The target is the BEACH-type PH domain of Beige protein homolog 1 from Schizosaccharomyces pombe: ESGDSIQDVYNVSRIFGLEATEGILLLGKQYLYLMDNFFLRSDNEIVDVNDNSIIDERDPYLQLLHLQSLSSSGKVRRHISKENNWHWDFIDLSLVLKRFYLLRDVGLELFFKDGRSFLTILSNTKNRDSLYQKLV

The starting binder is an antibody Fv: VH: QVQLVQSGAEVKKPGSSVKVSCKASGYDSPFYYISWVRQAPGQGLEWMGRISMNVGKPNYAQKFQGRVTITADKSTSTAYMELSSLRSEDTAVYYCARYDLFDFLFEVKEYWGQGTTVTVSS VL: QSVLTQPPSASGTPGQRVTISCSGSSSIMGRYGINWYQQLPGTAPKLLIYDDNKRPRGVPDRFSGSKSGTSASLAISGLQSEDEADYYCAASKKYNRDAVFGGGIKLTVL

Structure prediction before any mutation:
């Protein structure tokens, strides 16, 4: 299986119903990837979202969304044994829309040709706009 | 396709410094590390440190902290390892190696330079 | 001094299966993945096994790795004369290759 070549990466939170799940969104040359439960630190280290080393690097907004997700689900953070990974050929991305989420202009909604959609939020509007420009 | 080409052999006196270069080519992703590993004659491998090429941040092995400086020039895709206060036991072959930040998600690859011999003699 | 211990040498005959060992403290072996490197004379090391038991593309399946308790092993089946080399284990973090090498073991093929 040939490896894609990663060109950009973004720390995101994926929104589904009342749940917000931290992860990374990666732009390859051919594919878009969305991976739950990873965080890219500013020193380029990949860690699990539960790693204590990222407490000072997390955007307070994203920390709040994570806490709201735990409270809404009624659960303490579970041991992650299930991979939640997606990838799509860029040609299957049909529409990208900017969104406000909880009064912040930081959301990006992705629509795919198979009818699925994903709402992601980024730490700030600058990062969201950067991702938007890369996708259109 | 990916190649790492290191600078040529060096002969140095004790107390001086050496700076070895490692030029990476064949890349189309900015997300990779360059590691430095040395091997004294007849001895094993020693990991010295690495640098994140896209952010320029080094991390050093404790043994070399304070003597080694690893830097990067993104415009030329070149990493540098400088070792100061050289001693005869620093005589070794110095290798650079590259690995991608995200290869654990896809296909793990590691690429090594040809090695640079540094001889420290009085 | 290495935190990983390897015997200094091993030998085998062509066609045999040999096992090369690497041991360390329970904290090191429990926290880090074990990689294996082959170094042919006069050449740079080559990654054979990562994360205890995984092979990069292009490495023959006659090379296999395992880890149990405080010990890791590299097994080479169908031993060939070109397998004569130095072999190193290395402990590294799961998501990067910040590493500590073992002392190495010289494999002789008789």
């Amino acid at each position: 299986e040939s490896g894609d070549s990663i060109q950009d990466v973004y720390n995101v939170s994926r929104i589904f119903g009342l749940e917000a799940t931290e992860g990374i969104l990666l732009l390859g040359k051919q594919y878009l990837y969305l991976m739950d439960n990873f965080f890219l630190r500013s020193d380029n280290e990949i860690v699990d979202v539960n790693d204590n080393s990222i407490i000072d690097e997390r955007d307070p907004y994203l920390q709040l969304l994570h806490l709201q997700s735990l409270s809404s689900s009624g659960k303490v953070r579970r041991h992650i044994s299930k991979e939640n990974n997606w990838h799509w050929d860029f040609i299957d991305l049909s529409l990208v829309l900017k969104r406000f989420y909880l009064l912040r202009d930081v959301g990006l909604e992705l629509f795919f040709k198979d009818g699925r959609s994903f709402l992601t939020i980024l730490s700030n509007t600058k990062n969201r706009d950067s991702l938007y420009q890369k996708l259109v | 396709q990916v190649q790492l080409v290191q600078s040529g052999a060096e002969v140095k006196k004790p107390g001086s410094s050496v700076k070895v270069s490692c030029k990476a080519s064949g890349y189309d992703s900015p997300f990779y590390y360059i590691s430095w590993v040395r091997q004294a004659p007849g001895q094993g491998l020693e990991w010295m440190g690495r640098i994140s090429m896209n952010v320029g941040k080094p991390n050093y092995a404790q043994k070399f902290q304070g003597r080694v400086t690893i830097t990067a020039d993104k415009s030329t895709s070149t990493a540098y390892m400088e070792l100061s206060s050289l001693r005869s036991e620093d005589t070794a072959v110095y290798y650079c190696a590259r690995y991608d930040l995200f290869d654990f998600l896809f296909e793990v690859k590691e690429y090594w330079g040809q090695g640079t011999t540094v001889t420290v003699s009085s | 001094q290495s935190v990983l211990t390897q015997p200094p040498s091993a030998s085998g005959t062509p066609g045999q299966r040999v096992t090369i060992s690497c041991s360390g403290s329970s904290s090191i072996m429990g926290r880090y993945g074990i990689n294996w490197y082959q170094q042919l004379p006069g050449t740079a090391p080559k990654l054979l096994i990562y994360d205890d038991n995984k092979r990069p593309r292009g490495v023959p399946d006659r090379f296999s790795g395992s880890k149990s308790g405080t010990s890791a092993s590299l097994a080479i089946s169908g031993l060939q004369s070109e397998d004569e080399a130095d072999y190193y284990c290395a402990a590294s973090k799961k998501y990067n290759r910040d590493a500590v090498f073992g002392g190495g073991i010289k494999l002789t093929v008789l």

Binder residues carry H: for the heavy chain or L: for the light, and target residues have no prefix. Numbering runs sequentially along each chain. Every structure and binding outcome here comes from computation, not experiment.

The site has a hydrophobic patch made of Ile6, Val9, Leu26, Tyr33, Met35, Phe38 and Ile46, which CDR-H3 covers with leucines and phenylalanines. CDR-H1 lies along Ile6 to Val9, while CDR-H2 meets a polar stretch of Asp43, Asn44 and Glu45. Each candidate is made from the best design so far, called the baseline, and compared with it.

Good or bad for binding: H:asparagine 54 to leucine with H:leucine 101 to serine?

Result: Bad, in the prediction. H:Leu54 can only rest against Asn44, where the asparagine makes a hydrogen bond. H:Ser101 bonds to Asn44 but gives up the leucine's packing on Ile46. The new bond apparently cannot repay those losses.

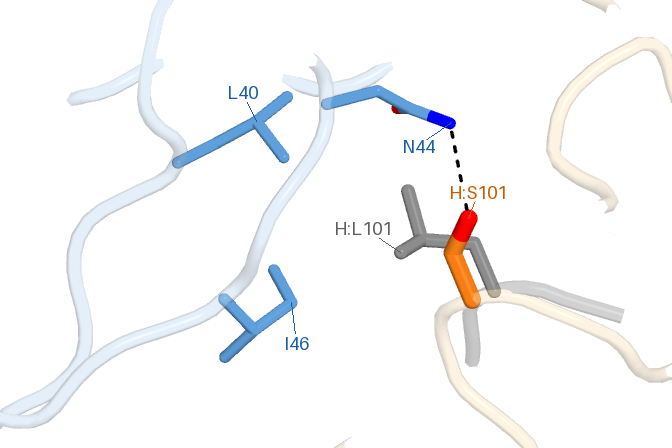
H:leucine 101 to serine near Leu40, Asn44 and Ile46, with the old side chain gray, the new one orange and target residues blue. Dashes in these pictures mark polar contacts in a single prediction; the text follows the consensus of the predictions, so the two can differ.

Is the combination of H:aspartate 28 to glutamine, H:valine 55 to asparagine and L:tyrosine 95 to asparagine an upgrade over the baseline?

Result: No, it's a predicted downgrade. The binder shifts, and H:Asn55 gains hydrogen bonds to Asp43 and Glu45. However, H:Gln28 loses the Lys29 salt bridge and a backbone bond to Gln7, and L:Asn95 lacks the ring that covers Phe38 and Ile46. Either loss could be responsible.

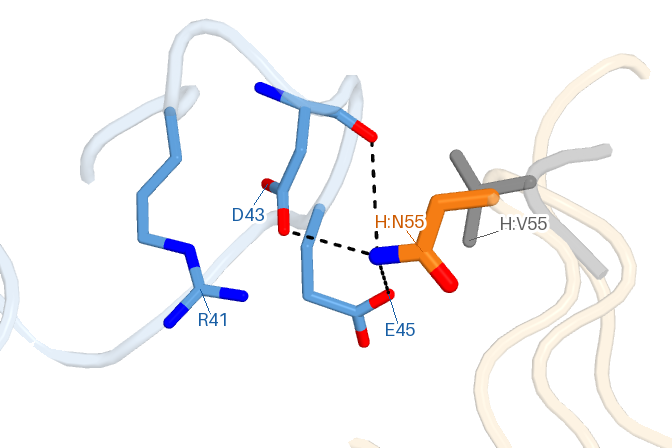
H:valine 55 to asparagine near Arg41, Asp43 and Glu45, with the old binder overlaid on the new pose.

Does H:valine 55 to threonine with H:glutamate 107 to glycine disrupt association with the target?

Result: No, predicted association is essentially unaffected. Threonine only brushes Asp43 and Asn44, where valine packs, and H:107 has no lasting target contact in either form. The baseline stays.

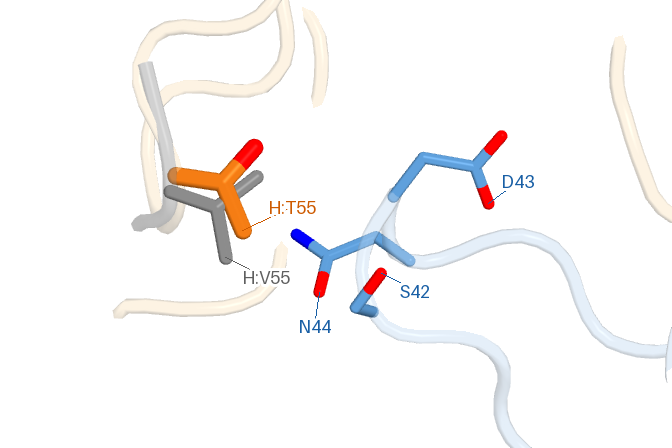
H:valine 55 to threonine beside Ser42, Asp43 and Asn44.

Good or bad for binding: H:serine 29 to phenylalanine, H:valine 55 to threonine and H:glutamate 107 to aspartate?

Result: Very bad, as computed. No reliable binding pose emerges, so contacts cannot explain the drop. Since H:Thr55 is tolerated in the previous candidate, one suspect is the bulky ring replacing H:Ser29, which hydrogen-bonds to the Ile6 backbone.

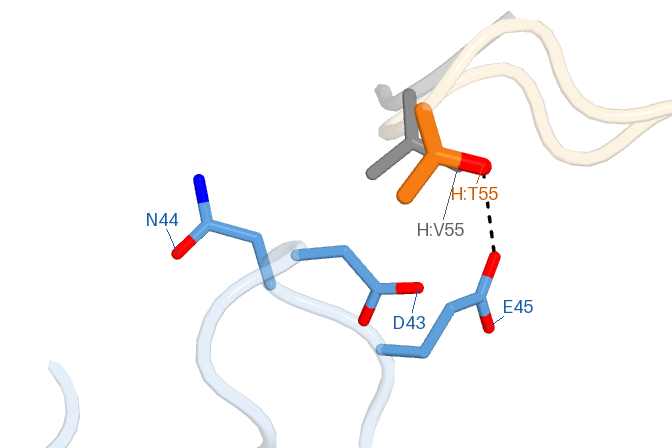
H:valine 55 to threonine near Asp43, Asn44 and Glu45, with the old binder overlaid on the new pose.

Is H:aspartate 28 to glutamine with H:phenylalanine 106 to leucine an upgrade?

Result: No, it's a steep predicted downgrade. The binder cannot be placed with confidence. In the baseline, H:Asp28 pairs with Lys29 and H:Phe106 lies against Ile6 and Tyr33. A smaller leucine may fill that space poorly, though its effect is not isolated.

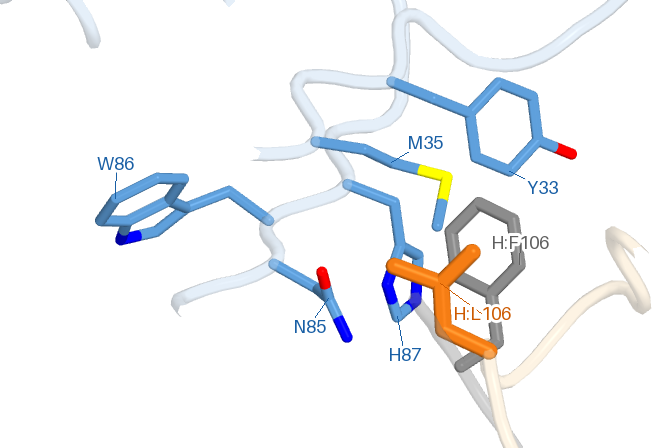
H:phenylalanine 106 to leucine near Tyr33, Met35 and Trp86, with the old binder overlaid on the new pose.

Does H:valine 55 to isoleucine with H:glutamate 107 to aspartate disrupt association?

Result: No, modelled association is about the same. Isoleucine packs against Asp43 and Asn44 as valine does, and H:Asp107 finds no steady partner. The baseline stays, and the tolerance of this aspartate adds to the earlier suspicion of H:Phe29.

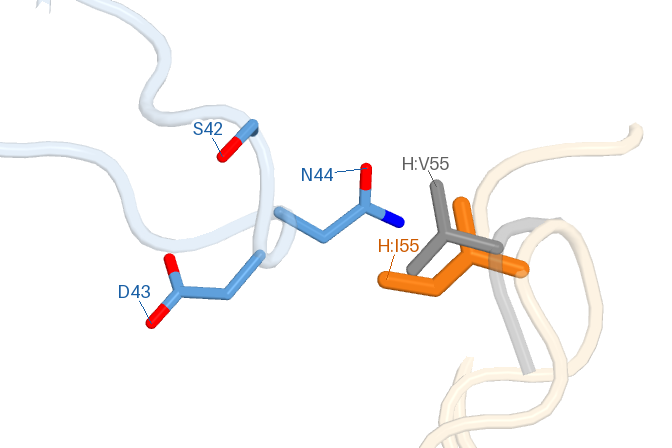
H:valine 55 to isoleucine beside Ser42, Asp43 and Asn44.

Good or bad for binding: H:tyrosine 33 to phenylalanine, H:serine 52 to alanine and H:valine 55 to isoleucine?

Result: Good, by prediction, and all three enter the baseline. H:Phe33 rests on Asn44 instead of bonding to its backbone, H:Ala52 gives up serine's bond to the same residue, and H:Ile55 keeps valine's contacts. Hydroxyls are costly to pull out of water, so these may not have earned their place, but the contacts alone do not explain the gain.

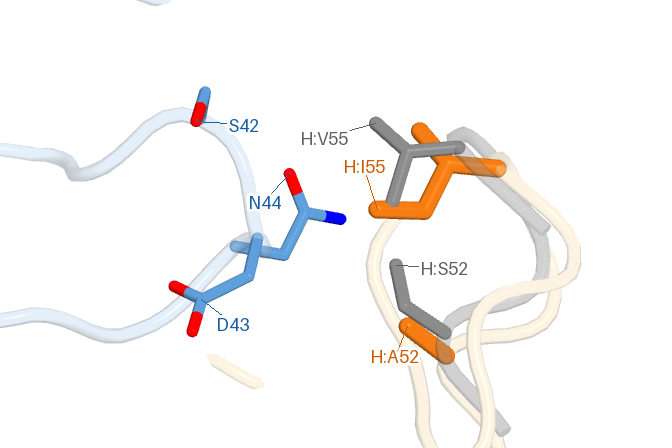
H:valine 55 to isoleucine and H:serine 52 to alanine beside Ser42, Asp43 and Asn44.

Is the combination of H:isoleucine 55 to asparagine, L:tyrosine 95 to methionine and L:asparagine 96 to tyrosine an upgrade?

Result: No, it's a computed downgrade. L:Met95 still covers Phe38 and Ile46, and H:Asn55 and L:Tyr96 bond to the backbones of Asp43 and Ile46, respectively. Gone are the bonds from L:Asn96 to Glu45 and from H:Asn54 to Asn44. These trades leave no clear culprit.

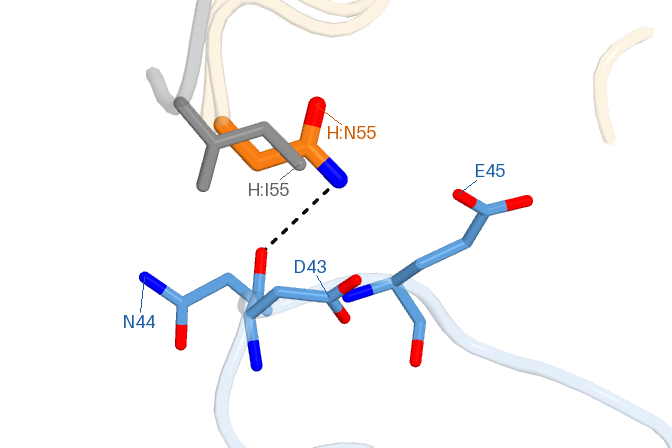
H:isoleucine 55 to asparagine near Asp43, Asn44 and Glu45, with the old binder overlaid on the new pose.

Does L:glycine 33 to tyrosine disrupt association?

Result: No, predicted association is promoted, and the tyrosine joins the baseline. The glycine in CDR-L1 has no steady contact, whereas tyrosine reaches Ser53 in a target loop. L:Lys94 also settles against Asp51. This lone substitution earns the credit, probably by widening the interface.

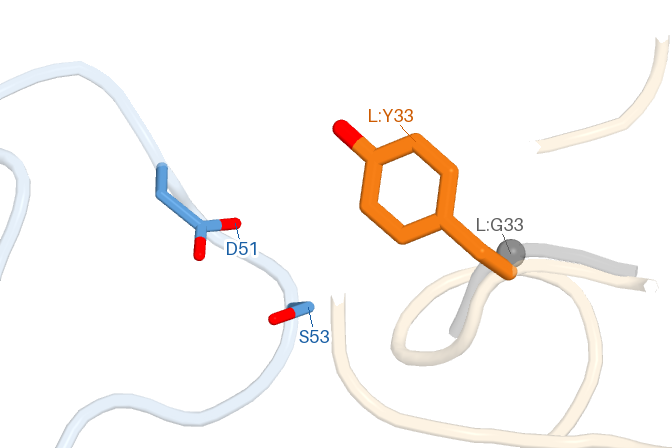
L:glycine 33 to tyrosine near Asp51 and Ser53, with the old binder overlaid on the new pose.

Good or bad for binding: H:leucine 101 to histidine with L:arginine 57 to asparagine?

Result: Very bad, as modelled. H:His101 bonds to Asn44 but leaves Ile46, much as serine does, and nearby H:Phe104 loses Phe38. Neither residue at L:57 engages the target, making lost hydrophobic packing around H:101 the likelier cause.

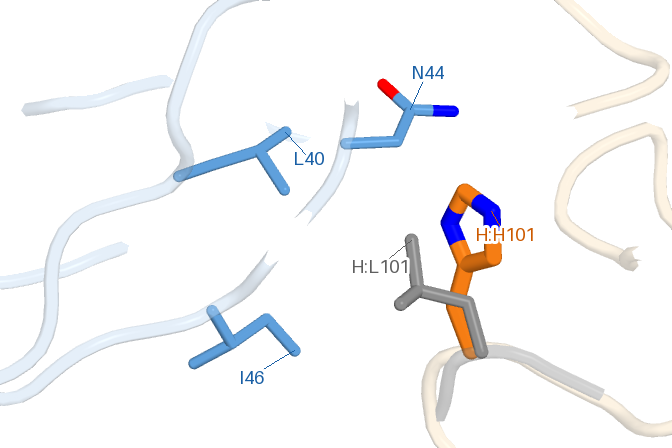
H:leucine 101 to histidine near Leu40, Asn44 and Ile46.

Is the combination of H:aspartate 28 to glutamate, L:lysine 93 to threonine and L:tyrosine 95 to methionine an upgrade?

Result: No, it's a large predicted downgrade. L:Thr93 cannot make lysine's salt bridge to Glu45. In a shifted pose, L:Met95 meets Arg41 instead of tyrosine's partners Phe38, Ile46, Asp48 and Asp51, while H:Glu28 swaps bonds to Ser5 and Gln7 for a salt bridge with Lys29. The original CDR-L3 residues may help hold the binder's orientation.

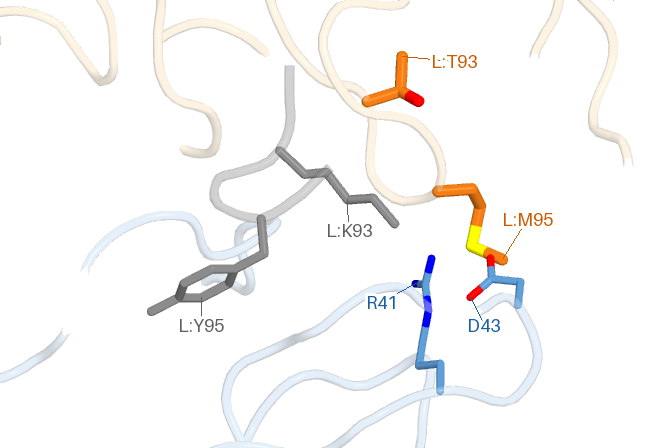
L:tyrosine 95 to methionine and L:lysine 93 to threonine near Arg41 and Asp43, with the old binder overlaid on the new pose.

Does H:phenylalanine 31 to arginine with H:leucine 101 to phenylalanine disrupt association?

Result: Yes, computed association is severely disrupted. H:Phe31 spans Ile6 to Val9, but arginine keeps only the Val9 packing while bonding to Asn44 and the Gln7 backbone. H:Phe101 loses Ile46 despite being hydrophobic, which suggests that leucine's shape matters too.

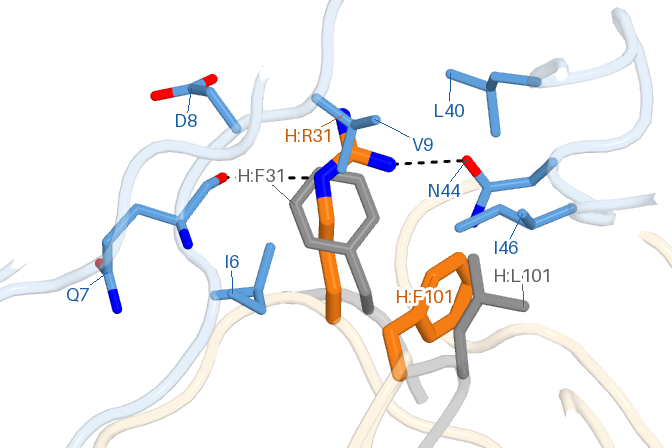
H:phenylalanine 31 to arginine and H:leucine 101 to phenylalanine among Ile6, Gln7, Val9, Asn44 and Ile46.

Good or bad for binding: L:arginine 31 to tyrosine?

Result: Neither good nor bad, in the prediction, so the baseline stays. Both side chains merely graze the loop around Ser53 and Ile54, probably too lightly for their chemistry to matter.

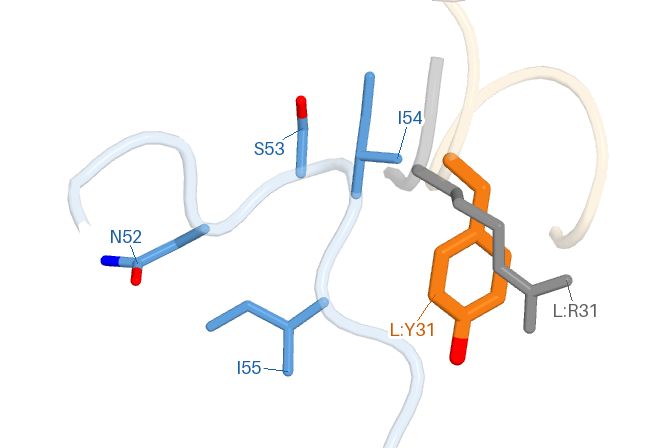
L:arginine 31 to tyrosine near Asn52, Ser53, Ile54 and Ile55.

Is H:phenylalanine 33 to isoleucine with H:phenylalanine 104 to tryptophan an upgrade?

Result: Yes, it's a slight predicted upgrade, and both are carried forward. The larger H:Trp104 keeps Phe38 and Ile46 and also reaches Met35, while H:Ile33 gives up only a glancing touch on Asn44. Fuller coverage of the hydrophobic patch is a plausible reason, although neither substitution is tested alone.

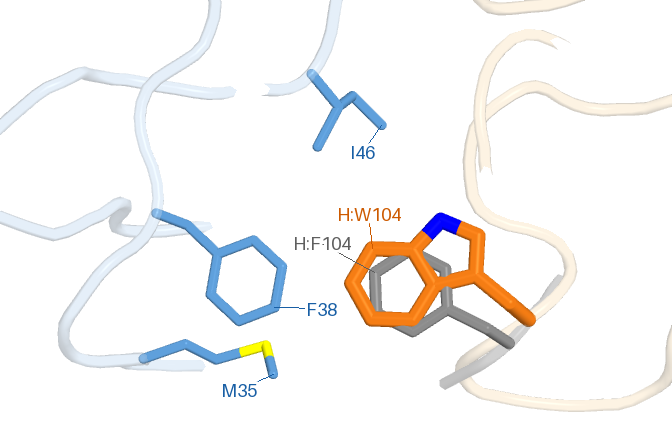
H:phenylalanine 104 to tryptophan beside Met35, Phe38 and Ile46.

Does H:phenylalanine 102 to glutamate with L:asparagine 96 to aspartate disrupt association?

Result: Yes, association is expected to be badly disrupted. With no trustworthy pose, only the old contacts offer clues. H:Phe102 nestles among Ile6, Val9, Leu26 and Ile46, a poor home for a charge. L:Asn96 bonds to the Asn44 and Ile46 backbones beside Glu45, which could repel an aspartate.

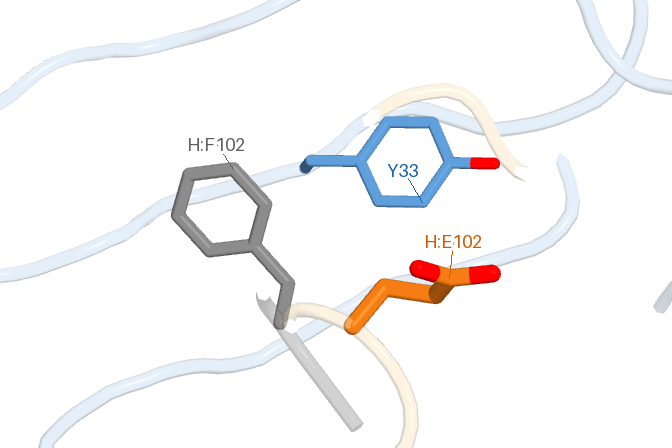
H:phenylalanine 102 to glutamate near Tyr33, with the old binder overlaid on the new pose.

The best design overall carries H:Ile33, H:Ala52, H:Ile55, H:Trp104 and L:Tyr33. It has a confidently modelled interface and is predicted to bind far better than the start: VH: QVQLVQSGAEVKKPGSSVKVSCKASGYDSPFYIISWVRQAPGQGLEWMGRIAMNIGKPNYAQKFQGRVTITADKSTSTAYMELSSLRSEDTAVYYCARYDLFDWLFEVKEYWGQGTTVTVSS VL: QSVLTQPPSASGTPGQRVTISCSGSSSIMGRYYINWYQQLPGTAPKLLIYDDNKRPRGVPDRFSGSKSGTSASLAISGLQSEDEADYYCAASKKYNRDAVFGGGIKLTVL

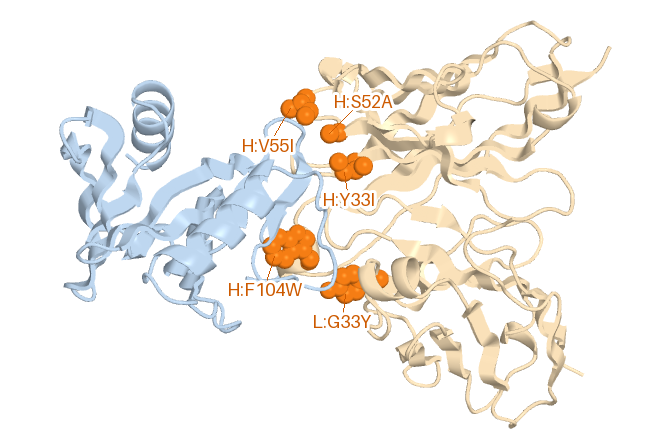
The final complex, with the target pale blue, the binder pale orange and side chains that differ from the start as orange spheres.

For this target, the predictions favor a hydrophobic center that fits closely: leucine at H:101 against Ile46, phenylalanines at H:31, H:102 and H:106 around Ile6, and large aromatics at H:104 and L:95 over Phe38 and Ile46. At the rim, they favor a tyrosine at L:33 reaching Asp51 and Ser53, lysine at L:93 and asparagine at L:96 beside Glu45, and a small hydrogen-bonding residue at H:29. Near Asn44, nonpolar side chains at H:33, H:52 and H:55 do well together, with H:Asn54 keeping its hydrogen bond.

The predictions disfavor charge in the hydrophobic patch, bulk at H:29, an acid at L:96, and hydrogen bonds gained at the cost of packing on Ile46. Most of these preferences are inferred from grouped substitutions, and only the gain from L:Tyr33 is shown in isolation.